Client: A phenylalanine sits at the heart of this site on the fungal E3 ubiquitin-protein ligase listerin. What does a binder need there?

The target sequence is: MELMNRPDIKQQLEENDNEFKVRTLKASNEVSATYFVDEESMQISIKLPSNFPLQQISVEGVQKFGVKDKQWRGWMFAIAAVIGTQNGNVVDALTVFKRNVNLHFEGVGDCVICYSIISVVDRSLPKKQCRTCKNKFHASCLYKWFRSSNSASCPLCRTVF

The starting minibinder is: DDEEIIEKEDIEIMKLMIELQVKKYKDEDELLKAVDEGVENIFDELSEERIEYHKKMHKAYAKKLFKEYKKNN

Predicted complex (target, then binder):
Amino acid sequence: MELMNRPDIKQQLEENDNEFKVRTLKASNEVSATYFVDEESMQISIKLPSNFPLQQISVEGVQKFGVKDKQWRGWMFAIAAVIGTQNGNVVDALTVFKRNVNLHFEGVGDCVICYSIISVVDRSLPKKQCRTCKNKFHASCLYKWFRSSNSASCPLCRTVF
Amino acid sequence: DDEEIIEKEDIEIMKLMIELQVKKYKDEDELLKAVDEGVENIFDELSEERIEYHKKMHKAYAKKLFKEYKKNN
């Protein structure tokens, strides 16, 4: 609950956006965010355990729409990492969710290395482009790929980057 | 968003690409041409002046590694 102490949290996250709603359930230490797309919705729930920080927060993908399983799981990981490893608050985590959904429906592709549009490391977009297949990757993800594969090749098309 | 921090990551990427690719070239000139192309791609958001700086720096690094590779092989 301390992570939701900002008085402008709902205003900041909703930004007069009728398609993005945030609910807090104080009794259960939960925050849910719902993004509406026409007749469908995408929903997550963030639960703060009663013994936080001894137990880490949990992020549940309650309702998925229009995204692949690996991409959705990558988003859940990124959201959890904002609080668990990046020293962020719930607003930061929900901001990552909201931006991933908005960018996804604007046609911005994910980095297929981490399956997220927004990098958990620096919140950057995938900008390092393969000259051959034109797919884009996060800088940090691409570096890790080169080291782990011992190759300067594109993760998708295998041509020299 | 500190540009110096971003350049540091891109420098590390470019150096790693050179290290991984040096053994695949028989001709130094072909390696250096590939380095120029790689720098233009990796640092594509920078000014032409900064890109030229990185071309010089990374070609110098590539020449050093190419000489060491040829001595050992």

Consultant: That is the target's F146. The binder's first helix lies across it and nearby Y143, while its second helix and a loop meet the target's basic K127, K128 and R131. Every structure here, and every gain, loss or lack of change, is a computational estimate rather than a measurement.

Client: Take I13V/L16F. The binder's I13 touches target A139 and Y143, and its L16 rests against Y143, F146 and R147. What happens?

Consultant: Predicted affinity falls sharply, and no reliable bound structure emerges. One side chain shrinks while the other grows, so this design alone cannot assign blame. The start remains the template, the best so far, on which swaps are made.

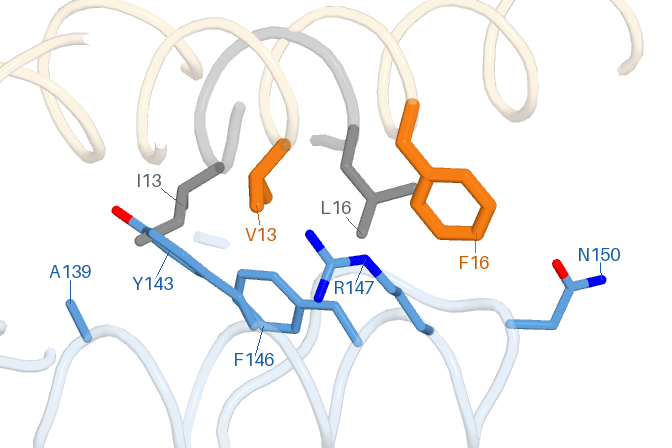
I13V/L16F with target A139, Y143, F146 and R147, showing old side chains in gray, new ones in orange and target residues in blue. Throughout, dashed lines are the polar contacts of just the one model drawn; the text follows the consensus of the predictions, so the two can differ.

Client: What about L16F alone, changing the leucine against target Y143, F146 and R147?

Consultant: By the model, it is far less likely to bind, again without a dependable placement. This swap suffices for a large loss, perhaps because a rigid ring fits poorly in leucine's space.

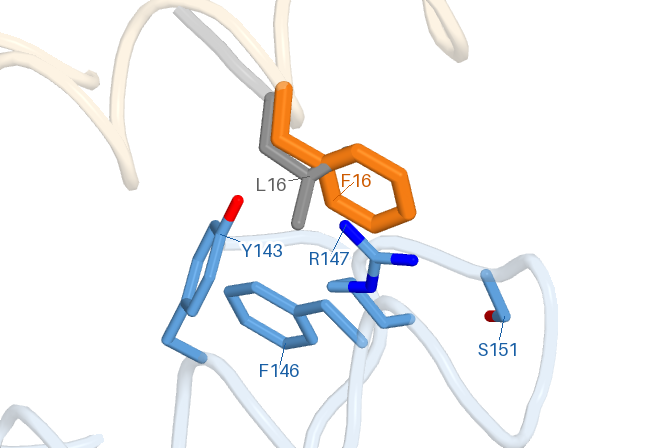
L16F beside target Y143, F146, R147 and S151.

Client: In the binder's loop, E45 forms a salt bridge with target K127. How does E45Q fare?

Consultant: Predicted affinity rises, and this becomes the template. The glutamine gives up the bridge and only grazes target K128, so the contacts don't explain the gain.

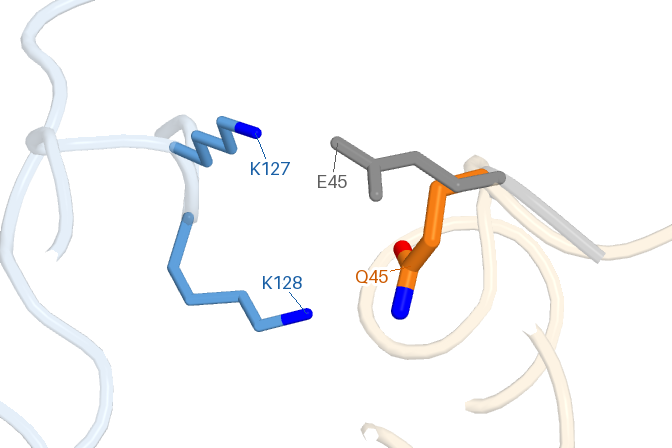
E45Q near target K127 and K128.

Client: And E37Y/I42V, in the second helix? E37 pairs with target R131, while I42 touches target F161 and hydrogen-bonds through its backbone to K128.

Consultant: Predicted affinity falls, so neither swap stays. Tyrosine lies against R131 and F161 without a salt bridge. Valine keeps the backbone bond but loses F161, which binder N41 now touches. Either the lost charge or the shorter side chain could be responsible.

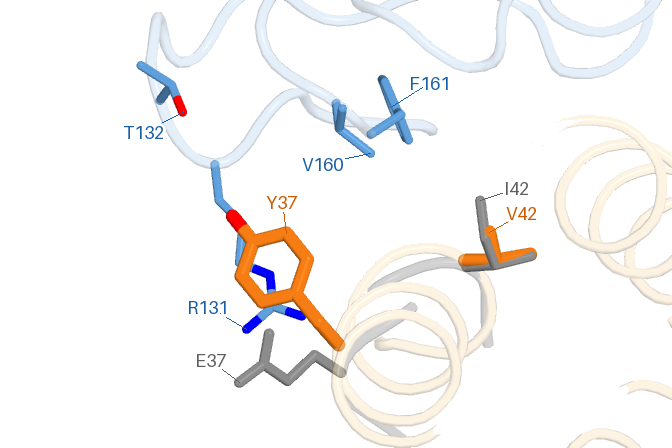
E37Y/I42V with target R131, T132, V160 and F161.

Client: Binder N41 hydrogen-bonds to the backbone of target Q129 and leans on R131. What does N41V do?

Consultant: It makes the design less likely to bind, by the model, and is dropped. Valine contacts R131 and F161, but its side chain cannot hydrogen-bond, and the extra packing apparently fails to compensate.

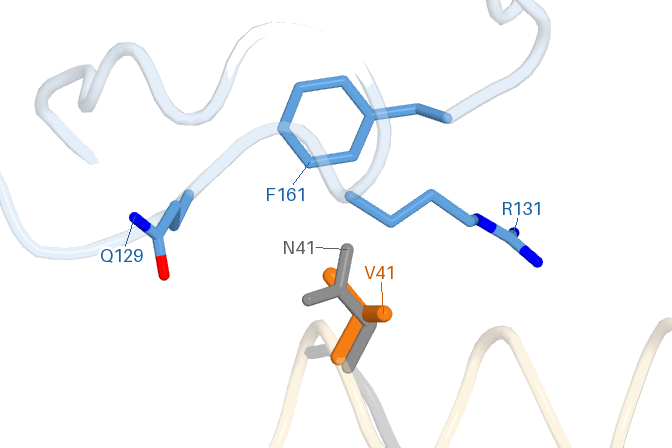
N41V among target Q129, R131 and F161.

Client: What of E9L? In the template, E9 sits near the like-charged target D122, touches A139 and hydrogen-bonds to the backbone of S140.

Consultant: Predicted affinity falls steeply, and the template is unchanged. With no trustworthy complex, the cause is unclear, though losing the hydrogen bond may outweigh any relief from repulsion.

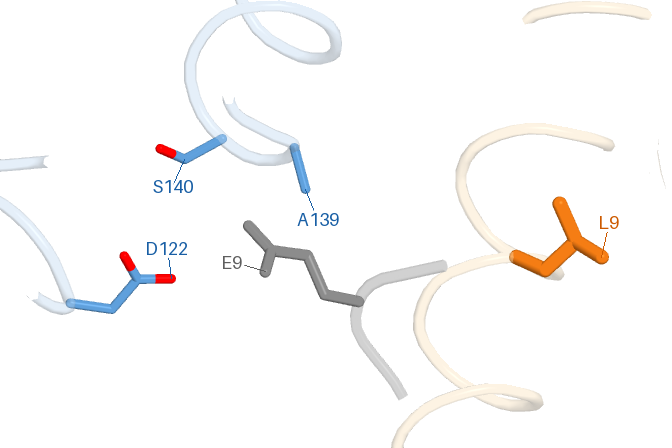
E9L laid onto the earlier design's pose, with target D122, A139 and S140.

Client: Back at the asparagine that meets target Q129 and R131, how about N41D?

Consultant: The model makes binding much less likely and finds no convincing arrangement, so N41 stays. Aspartate might seem suited to an arginine neighbor, but like valine it has no side-chain donor. Both results suggest that the bond to Q129 matters.

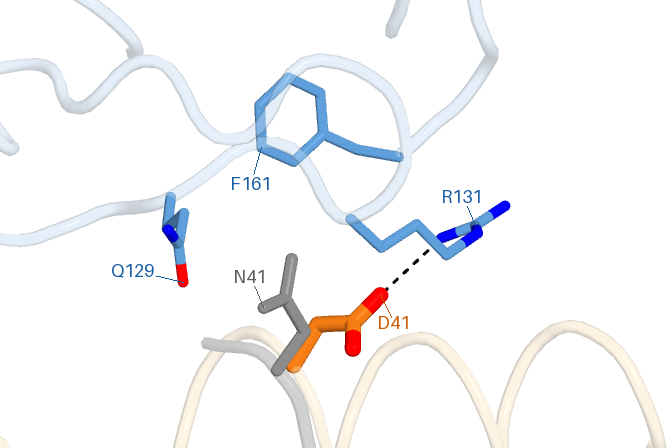
N41D with target Q129, R131 and F161.

Client: L16A puts a small side chain where leucine contacts target Y143, F146 and R147. What follows?

Consultant: A large fall in predicted affinity, with no settled binding mode. Alanine probably leaves a hydrophobic gap. Together with L16F, this points to a need for leucine's size and shape, and the template keeps it.

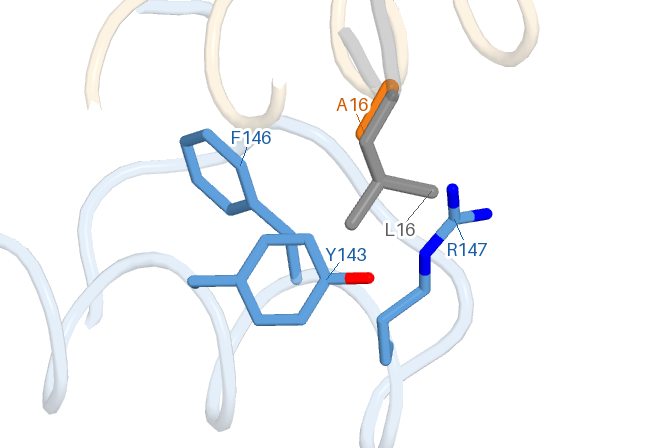
L16A facing target Y143, F146 and R147.

Client: Binder D2 and I6 have no consistent contact with the target. What comes of D2Q/I6E?

Consultant: This design is more likely to bind, by the model, and both swaps join E45Q in the template. Q2 still has no regular partner, E6 brushes target K127, and binder E9 leaves target A139. An acid near that lysine may help, but neither swap is isolated.

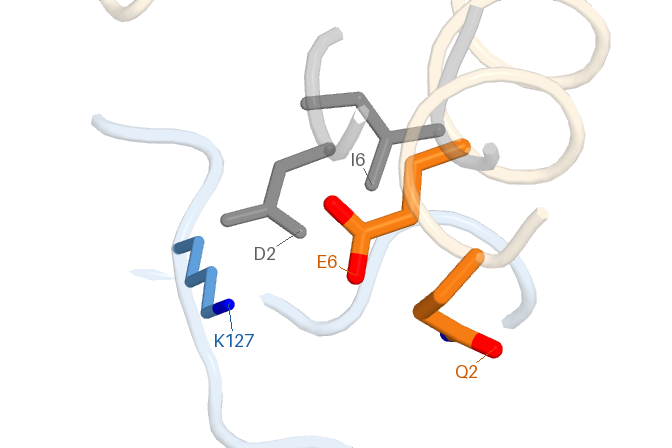
D2Q/I6E with target K127.

Client: Now E9M/Q45E. E9 remains near target D122, and Q45 just skims target K128.

Consultant: Predicted affinity rises, making this the template. M9 nestles against target A139, S140 and Y143, and the restored E45 bridges to K127. Binder E6 also pairs with K127 and touches target S124, while binder Q2 hydrogen-bonds to the backbone of D122.

Methionine plausibly trades repulsion for packing. Given leucine's result there, hydrophobicity alone is no explanation; flexibility or the changed background may matter. The two swaps cannot be credited separately.

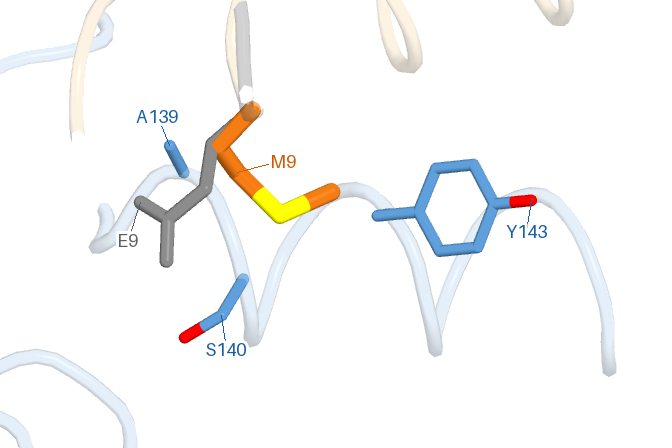
E9M with target A139, S140 and Y143, the old binder laid onto the new pose.

Client: How does D10Q/M17L compare? D10 forms a salt bridge with target K128, and M17 reaches target F146, A152 and F161.

Consultant: It is far less likely to bind, by the model, and is set aside. Q10 hardly meets K128, and L17 misses F161. Binder D44 picks up K128, but binder E6 loses its bridge and L20 its contact with F146. Lost charge pairing and shorter reach may both contribute.

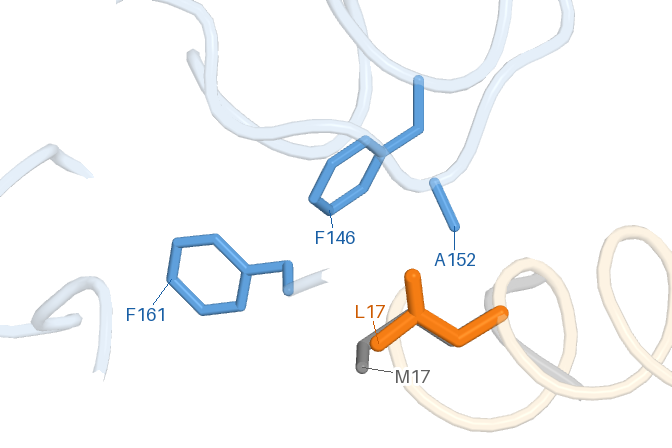
M17L beside target F146, A152 and F161.

Client: And E3K/L20K? E3 has no stable partner, while L20 covers target F146, N150, S151 and A152.

Consultant: Predicted affinity falls a long way, so the template holds. K3 stays unengaged. K20 hydrogen-bonds to N150 and retains S151 but abandons F146 and A152. Binder E6 also loses its contacts, and M9 loses target S140. A charge on this hydrophobic patch is the likelier cause, though the swaps are not separated.

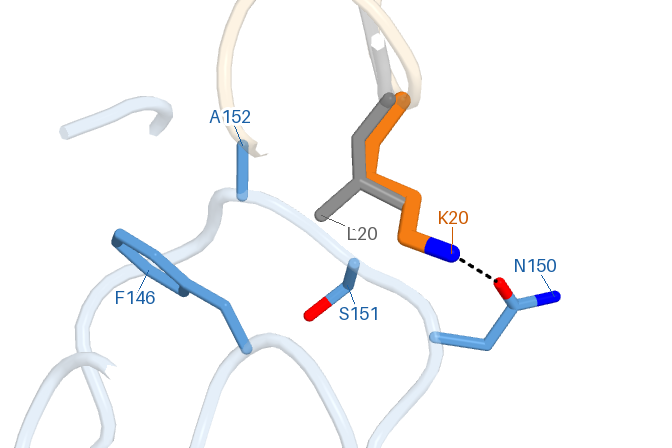
L20K with target F146, N150, S151 and A152.

Client: Q2M/D10Y changes the residues that bond to the target's D122 backbone and K128 side chain. What is the result?

Consultant: Binding becomes much less likely in the model, and neither swap is kept. M2 makes no lasting contact, and Y10 rests on target K128 and A139. Binder D44 and E45 pair with K128, while E6 lets go of target S124 and K127. As with D10Q, other acids seem a poor substitute for D10, although both designs carry a second swap.

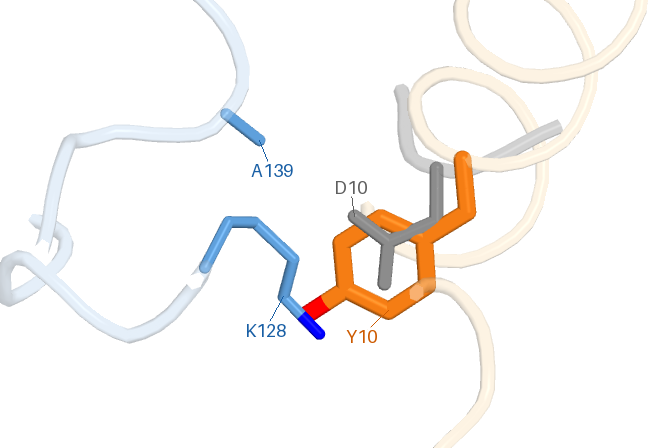
D10Y near target K128 and A139.

Client: What about E12L/L16P? Both old residues touch target Y143, and L16 also meets F146 and R147.

Consultant: Predicted affinity falls heavily, leaving the template as it is. Both new residues touch Y143, and P16 keeps F146 but loses R147. Binder M9 and I13 slip off Y143, and L20 off F146. Proline lacks the backbone NH a helix needs, so distortion could explain these scattered losses.

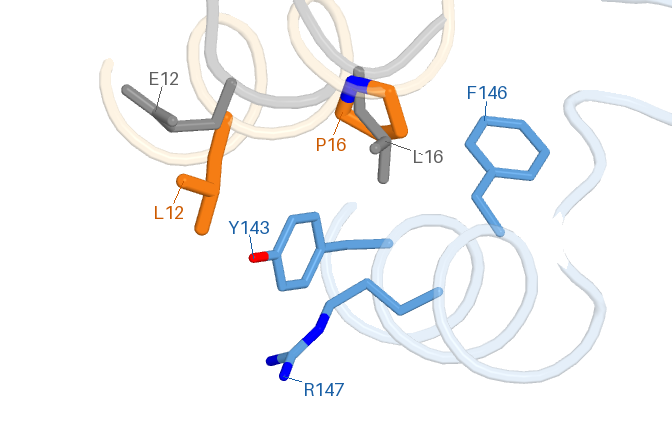
E12L/L16P against target Y143, F146 and R147.

Client: E3R/L16F changes the unengaged E3 and that same leucine on target Y143, F146 and R147. How does this template respond?

Consultant: Its predicted affinity falls, so both swaps are discarded. R3 finds no steady partner, and F16 keeps F146 and R147 but not Y143. Binder L20 loses F146, Q21 loses target A152, and N41 its bond to target Q129. The ring may be nudging the binder out of position.

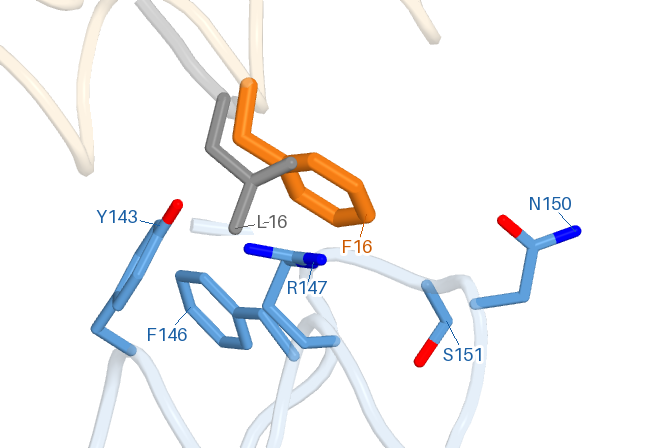
L16F with target Y143, F146, R147, N150 and S151.

Client: And Q2H/E37H? Q2 bonds to the backbone of target D122, and E37 pairs with target R131.

Consultant: By the model, it is far less likely to bind. H2 has no persistent contact, H37 scarcely reaches R131, and binder E6 loses target S124 and K127. Mostly neutral histidine is probably a poor replacement for the acid, but either swap could contribute.

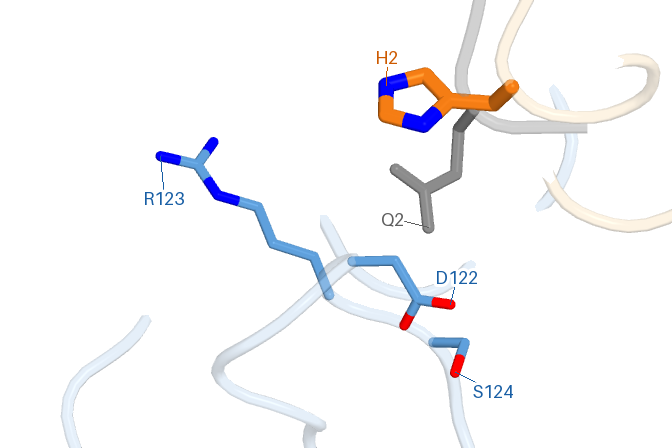
Q2H near target D122, R123 and S124.

Client: Which design is best overall?

Consultant: The template carrying D2Q/I6E/E9M, with position 45 back at glutamate. Its predicted affinity is far above the start's, and its interface is modelled with confidence.

Its sequence is: DQEEIEEKMDIEIMKLMIELQVKKYKDEDELLKAVDEGVENIFDELSEERIEYHKKMHKAYAKKLFKEYKKNN

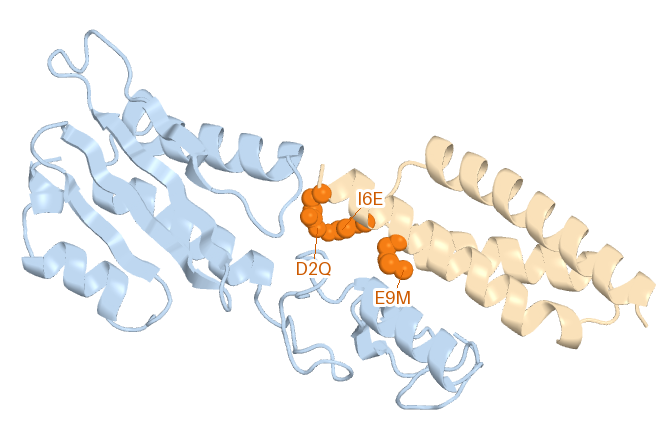
The whole final complex, with the target pale blue, the binder pale orange and side chains that differ from the start as orange spheres.

Client: So what does this target want from a binder?

Consultant: The predictions favor a hydrophobic helix face, made of binder M9, I13, L16, M17 and L20, over target A139, Y143, F146, A152 and F161, with binder I42 also covering F161. Leucine at 16 is especially well supported, since both a larger and a smaller residue lower predicted affinity on their own.

Around that face, they favor acids opposite the target's bases: D10 for K128, E37 for R131, and E6 and E45 for K127. That evidence comes mostly from paired swaps, and position 45 is negotiable, since glutamine does better in the starting background. Binder N41 and, less certainly, Q2 supply amides that bond to the target's backbone.

They argue against valine or aspartate at 41 and leucine at 9 and, from paired swaps, against proline in the first helix, lysine at 20 and removing the acids at 10 and 37.